A tyrosine lies at the heart of this helical site on a Cyanophyceae acetyltransferase, with hydrophobic residues on one side and an arginine and several glutamates on the other. The binder is an antibody Fv, numbered sequentially along each chain. All structures and binding outcomes here are computed, not measured.

Target: MSETLKANTSVPTTQEKEIEEVIKGLEQYRERIINETLEQAKKVKIPKAKAMANLEQHPELSKIDQALNELRSATQHQMR

Starting Fv: VH: QVQLQQWGAGLLKPSETLSLTCGVYGENIFYHIHSWVRQPPGKRLEWIGEIFVFEISRYHPSLKSRVTISLDMSKNQFSLNLTSVTAADTAVYFCARGPGAPPSGSGPWGQGTLVTVSS VL: DIQMTQSPSFVSASVGDRVTITCRASQGISDYLAWYQQKPGKAPKLVIYAASNADSGVPSRFSGSGSGTEFTLTISSLQPEDFATYYCQHYFSGHSFGQGTKLEIK

Each mutant is built on and compared with the reference, the best design so far.

Light-chain phenylalanine 92, in CDR-L3, packs against target Asn35 and hydrogen-bonds to it through the backbone. Should phenylalanine 92 to methionine go into affinity maturation? Yes; it is predicted to boost binding, and this mutant becomes the reference. The pose shifts and the hydrogen bond goes, but Met92 lies along target Asn35, Glu36 and Glu39. A flexible chain may follow this helix better than a rigid ring.

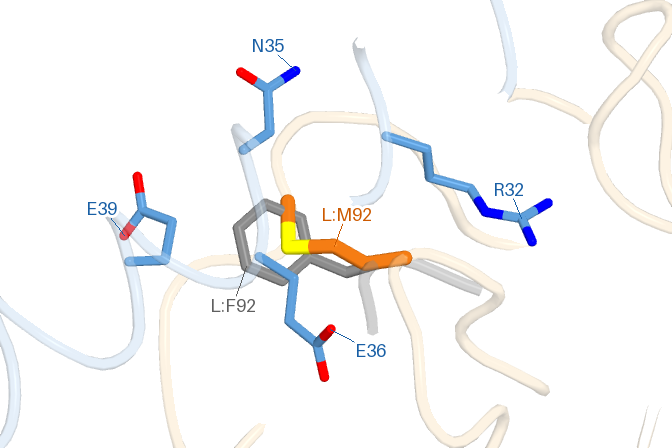
Light-chain phenylalanine 92 (gray, overlaid on the new pose) to methionine (orange), with target Asn35, Glu36 and Glu39 in blue. Here and below, any dashes link polar atoms that lie close in one sampled model; the text follows the consensus of the predictions, so the two can differ.

Heavy-chain Phe30 packs on target Glu18 and Val22, while light-chain Gly28, Tyr32 and Ser93 meet target Glu39 (faintly), Arg32 and Glu36, respectively. With phenylalanine 30 to isoleucine, glycine 28 to alanine, tyrosine 32 to histidine and serine 93 to valine, is the complex more or less stable? About equally stable in the model, so the reference stays. Ile30 keeps Val22, Val93 moves to target Gln40, and the other two make no steady contact.

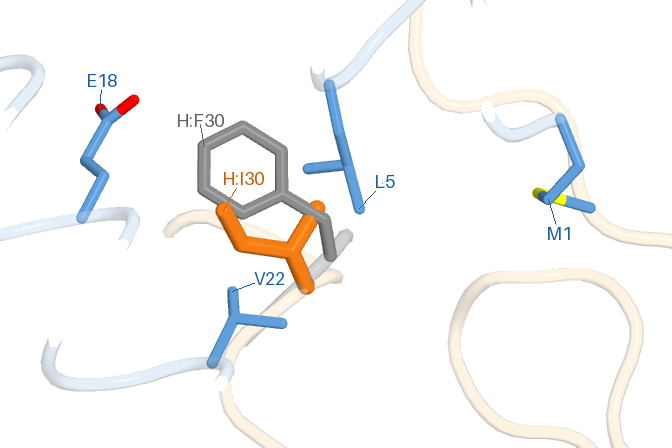
Heavy-chain phenylalanine 30 to isoleucine, near target Glu18 and Val22.

Heavy-chain Val53, in CDR-H2, grazes target Val22 and Leu26. How does valine 53 to leucine stack up against the reference? Far behind in predicted binding. Leu53 packs on Val22, but neighboring heavy-chain Phe52 loses target Tyr29, suggesting that the longer side chain displaces the loop.

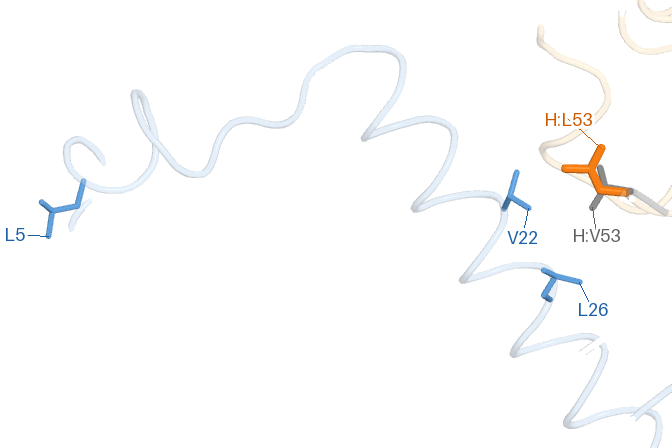
Heavy-chain valine 53 to leucine, beside target Val22 and Leu26.

Heavy-chain Glu55 and Ser57 brush target Lys63 and Glu60, respectively; light-chain Tyr32 rests on target Arg32, which light-chain Tyr91 skims. What is the joint effect of glutamate 55 to tyrosine, serine 57 to alanine, tyrosine 32 to leucine and tyrosine 91 to tryptophan? Strongly negative for predicted binding. No reliable pose emerges, so contacts cannot identify a cause.

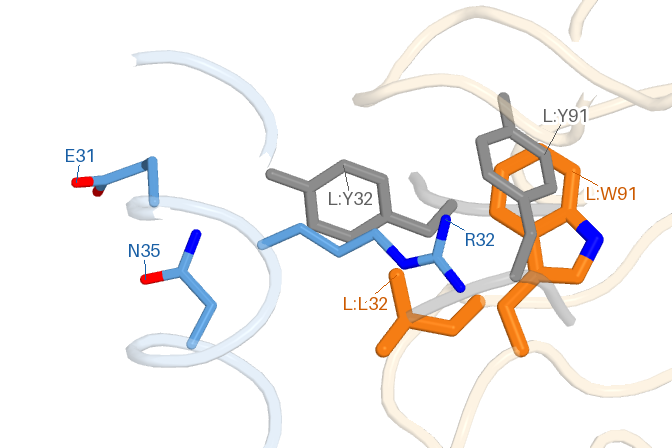
Light-chain tyrosine 32 to leucine and tyrosine 91 to tryptophan, near target Glu31, Arg32 and Asn35.

Heavy-chain Gly105, in CDR-H3, has no lasting contact with the target. Does glycine 105 to alanine belong in affinity maturation? It is optional; predicted binding is essentially unaffected, and it is not kept. The added methyl group also stays clear of the target.

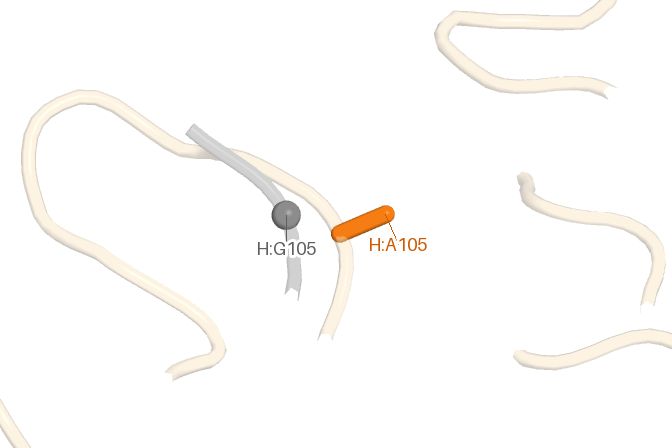
Heavy-chain glycine 105 to alanine, with no target residue close enough to draw.

Heavy-chain Phe54, in CDR-H2, packs against target Ala67 and Leu71. Would phenylalanine 54 to tryptophan make the complex more or less stable? Much less stable, the model predicts. Trp54 keeps both contacts and hydrogen-bonds to target Glu70, yet heavy-chain Phe30, Tyr31 and Phe52 lose packing on target Glu18, Glu21 and Tyr29. The larger ring probably unseats its neighbors.

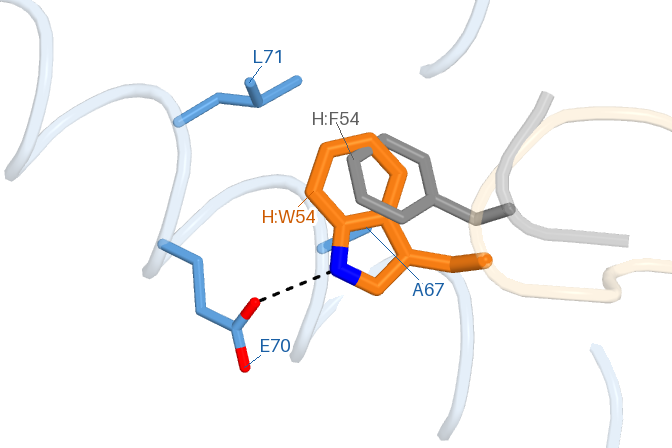
Heavy-chain phenylalanine 54 to tryptophan, with target Ala67, Glu70 and Leu71.

Heavy-chain Ser57 only just reaches target Glu60. Where does serine 57 to alanine, alone, stand against the reference? Roughly level in predicted binding, and the reference stays. Ala57 is equally peripheral, so the hydroxyl seems dispensable.

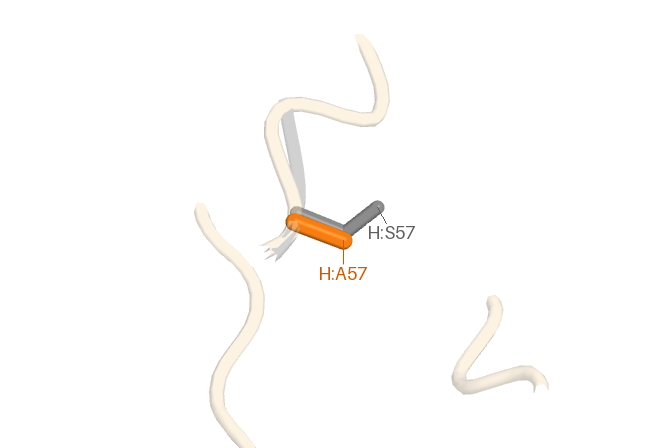
Heavy-chain serine 57 to alanine, with no target residue near enough to show.

Heavy-chain Val53 skirts target Val22 and Leu26. Light-chain Gly28 skims target Glu39, Met92 lines that same helix, and Ser93 hydrogen-bonds to target Glu36. What do valine 53 to aspartate, glycine 28 to asparagine, methionine 92 to histidine and serine 93 to histidine do to binding? The predicted effect is strongly negative, with no dependable pose. A charge beside hydrophobic residues could be costly, as could rings crowding CDR-L3, but neither is isolated.

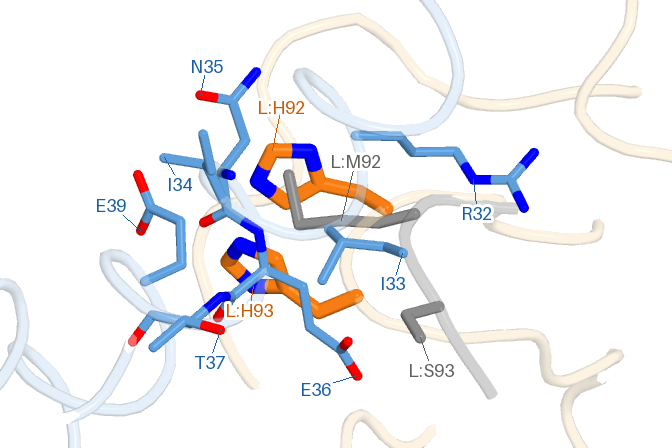
Light-chain methionine 92 and serine 93 to histidine, overlaid on the reference pose near target Asn35, Glu36 and Glu39.

Heavy-chain Ile33 and Ile56 flank target Tyr29, with Ile56 also on target Lys63 and Ile64. Heavy-chain Phe54 covers target Ala67 and Leu71, and light-chain Tyr91 grazes target Arg32. Should isoleucine 33 to leucine, phenylalanine 54 to tryptophan, isoleucine 56 to tyrosine and tyrosine 91 to glycine advance together? No; they are predicted to undermine binding severely, and the pose is uncertain. Trp54, already costly alone, is a plausible contributor.

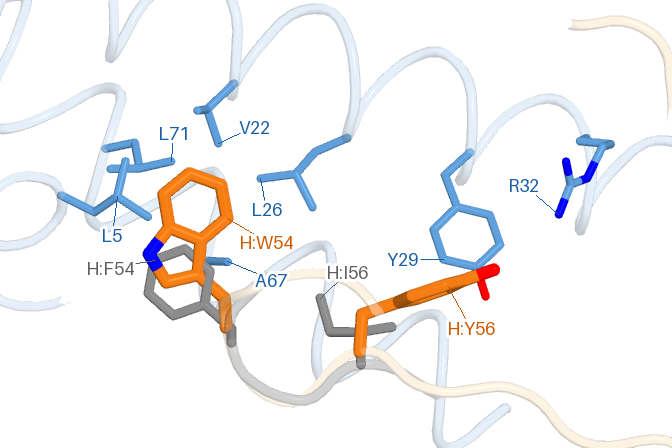
Heavy-chain phenylalanine 54 to tryptophan and isoleucine 56 to tyrosine, overlaid on the reference pose near target Leu26, Tyr29, Ala67 and Leu71.

Heavy-chain Ile33, in CDR-H1, leans on target Tyr29. With only isoleucine 33 to leucine, is the complex more or less stable? About equally stable by computation, so Ile33 stays. Leucine keeps the contact, presumably because its size and hydrophobicity are similar.

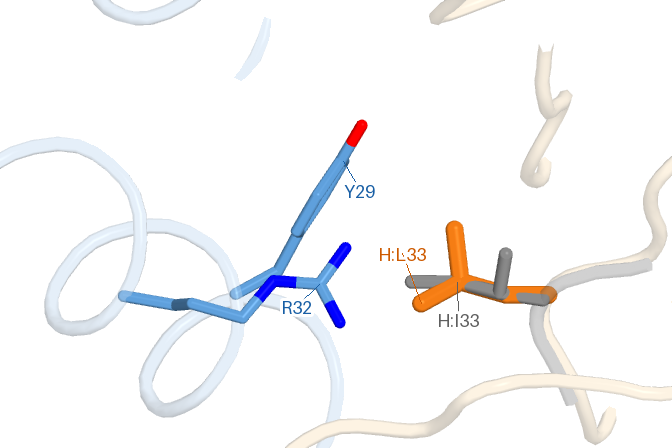
Heavy-chain isoleucine 33 to leucine, with target Tyr29 and Arg32.

Heavy-chain Gly100, in CDR-H3, lightly touches target Arg32. How does glycine 100 to lysine compare with the reference? It falls behind in predicted binding. Lys100 merely brushes target Gln28, while heavy-chain Ile56 and Arg58 lose packing on target Lys63 and Ile33. The loop may need glycine's flexibility, or a positive charge may be unwelcome near Arg32.

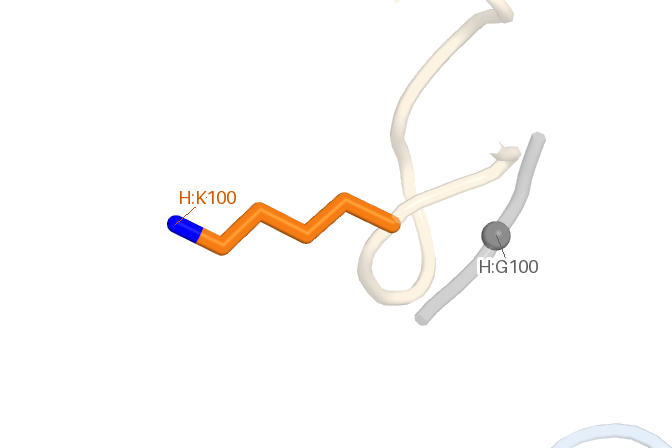
Heavy-chain glycine 100 to lysine, the old binder overlaid on the new pose, with no target residue close enough to draw.

Light-chain Ser93 packs against target Glu36 and hydrogen-bonds to it. What is the effect of serine 93 to leucine on predicted binding? Negative. Leu93 keeps the packing without the bond, and heavy-chain Phe52 slips off target Tyr29. Valine also lacked that bond in a mutant that held level, so leucine's bulk may matter too.

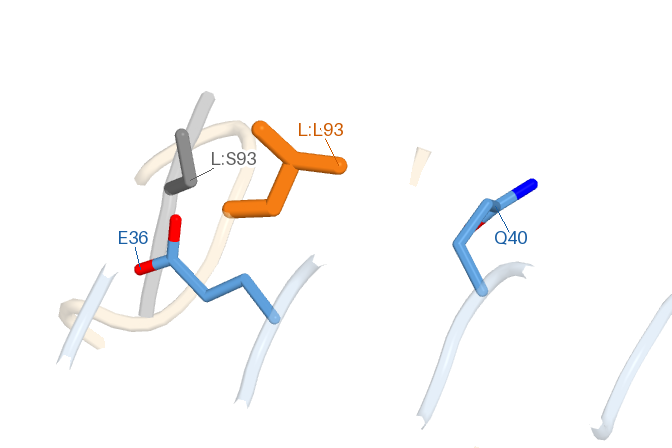
Light-chain serine 93 to leucine, near target Glu36 and Gln40.

In the heavy chain, Tyr31 packs on target Glu21, Phe54 on Ala67 and Leu71, and Ile56 on Tyr29, Lys63 and Ile64, while Pro103 has no steady partner. Should tyrosine 31 to arginine, phenylalanine 54 to leucine, isoleucine 56 to leucine and proline 103 to isoleucine enter affinity maturation? Yes; together they are predicted to boost binding, and this mutant becomes the reference. Arg31 forms a salt bridge with Glu21. Leu54 settles among target Leu26, Lys63, Ile64 and Ala67, with a backbone hydrogen bond to Lys63, and Leu56 packs on target Tyr29, Glu60 and Ile64. Ile103 gains packing and a backbone hydrogen bond at target Gln28. Charge pairing and a snugger fit between helices may both help, though no single mutation can be credited.

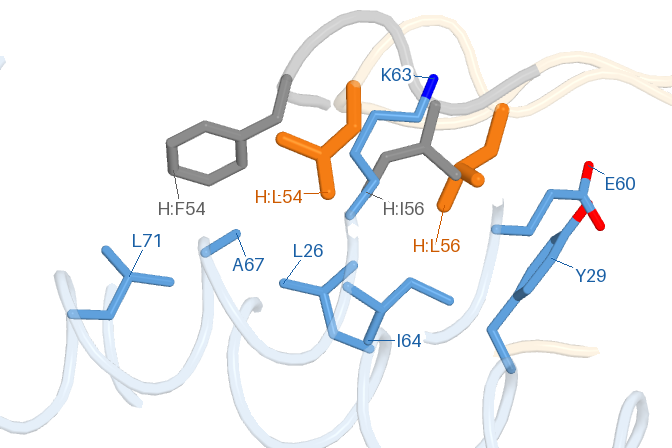
Heavy-chain phenylalanine 54 and isoleucine 56 to leucine, among target Leu26, Tyr29, Glu60, Lys63, Ile64 and Ala67.

Heavy-chain Pro102 hardly reaches target Gln28. Would proline 102 to glycine leave the complex more or less stable? Far less stable, as modelled. Gly102 gains a backbone hydrogen bond to Gln28, but heavy-chain Ala101 loses target Gly25, and light-chain Met92 loses target Glu39. Proline's rigidity probably holds CDR-H3 in shape.

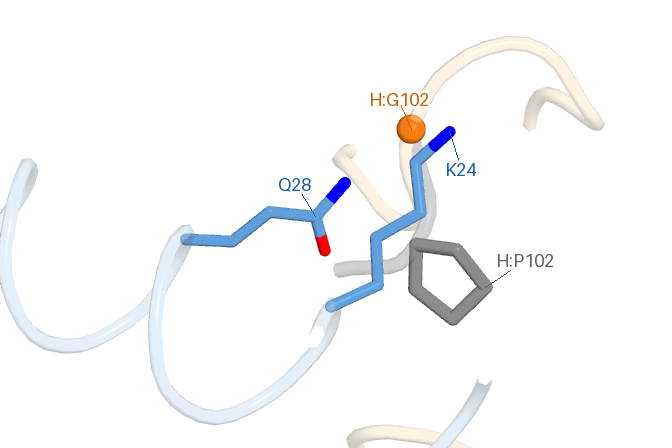
Heavy-chain proline 102 to glycine, the old binder overlaid on the new pose, near target Lys24 and Gln28.

Heavy-chain Phe30 covers target Glu18 and Val22, and Phe52 covers Gly25, Leu26 and Tyr29; Leu54 and Leu56 share target Ile64. How does a mutant with phenylalanine 30 to arginine, phenylalanine 52 to histidine, leucine 54 to aspartate and leucine 56 to methionine fare? It is predicted to bind far worse than the reference, with no trustworthy pose. Polar and charged groups likely suit this hydrophobic patch poorly, though individual effects are unknown.

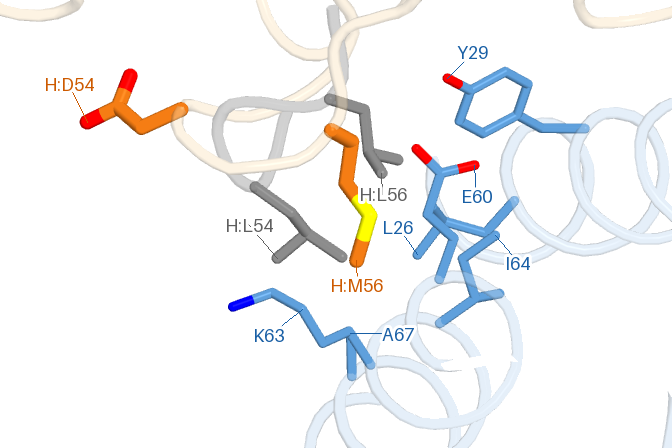
Heavy-chain leucine 54 to aspartate and leucine 56 to methionine, near target Leu26, Tyr29, Ile64 and Ala67.

Heavy-chain Ile33 still rests against target Tyr29. What is the effect of isoleucine 33 to phenylalanine? Negative, for predicted binding. Phe33 keeps Tyr29, but heavy-chain Leu54 loses target Ile64. Since leucine was tolerated here, the ring may simply be too large.

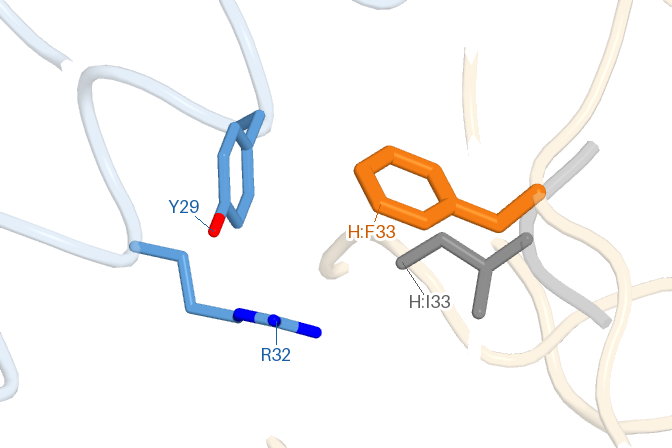
Heavy-chain isoleucine 33 to phenylalanine, with target Tyr29 and Arg32.

Heavy-chain Ile33 touches target Tyr29, Glu50 makes a salt bridge with target Arg32, and Arg58 pairs with target Glu36 and Glu60. Light-chain Gly28 skims target Glu39. Should isoleucine 33 to asparagine, glutamate 50 to tyrosine, arginine 58 to asparagine and glycine 28 to asparagine go forward? No; predicted binding falls sharply, and no convincing pose remains. Removing the paired charges is a plausible but unproven cause.

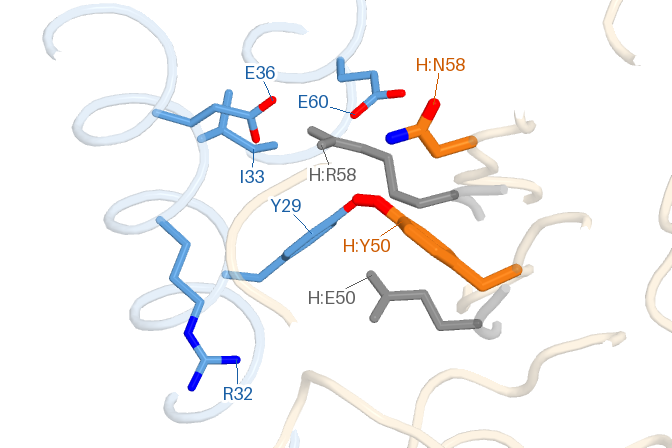
Heavy-chain glutamate 50 to tyrosine and arginine 58 to asparagine, near target Tyr29, Arg32, Glu36 and Glu60.

The best design therefore carries light-chain Met92 and heavy-chain Arg31, Leu54, Leu56 and Ile103. Its predicted binding is far better than that of the starting Fv, with moderate confidence in the interface.

Final Fv: VH: QVQLQQWGAGLLKPSETLSLTCGVYGENIFRHIHSWVRQPPGKRLEWIGEIFVLELSRYHPSLKSRVTISLDMSKNQFSLNLTSVTAADTAVYFCARGPGAPISGSGPWGQGTLVTVSS VL: DIQMTQSPSFVSASVGDRVTITCRASQGISDYLAWYQQKPGKAPKLVIYAASNADSGVPSRFSGSGSGTEFTLTISSLQPEDFATYYCQHYMSGHSFGQGTKLEIK

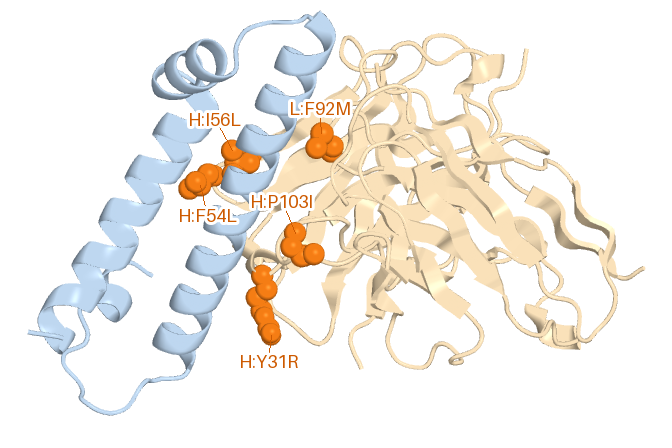
The final complex, target in pale blue and binder in pale orange, with side chains that differ from the start as orange spheres.

The predictions favor a closely fitted hydrophobic center around target Leu26, Tyr29 and Ile64: heavy-chain Phe52, a compact Val53, and medium aliphatic side chains at 33, 54 and 56. Around it, the favored design matches charges, pairing heavy-chain Arg31 with target Glu21, Glu50 with Arg32, and Arg58 with Glu36 and Glu60. Flexible light-chain Met92 and small Ser93 suit the stretch from target Asn35 to Glu39, while heavy-chain Gly100 and Pro102 appear to shape the loop that brings Ile103 to target Gln28. The predictions disfavor extra bulk at heavy-chain 33, 53 and 54 or light-chain 93 and, less certainly, charges in the hydrophobic center. A new contact is worth little if it unseats those around it.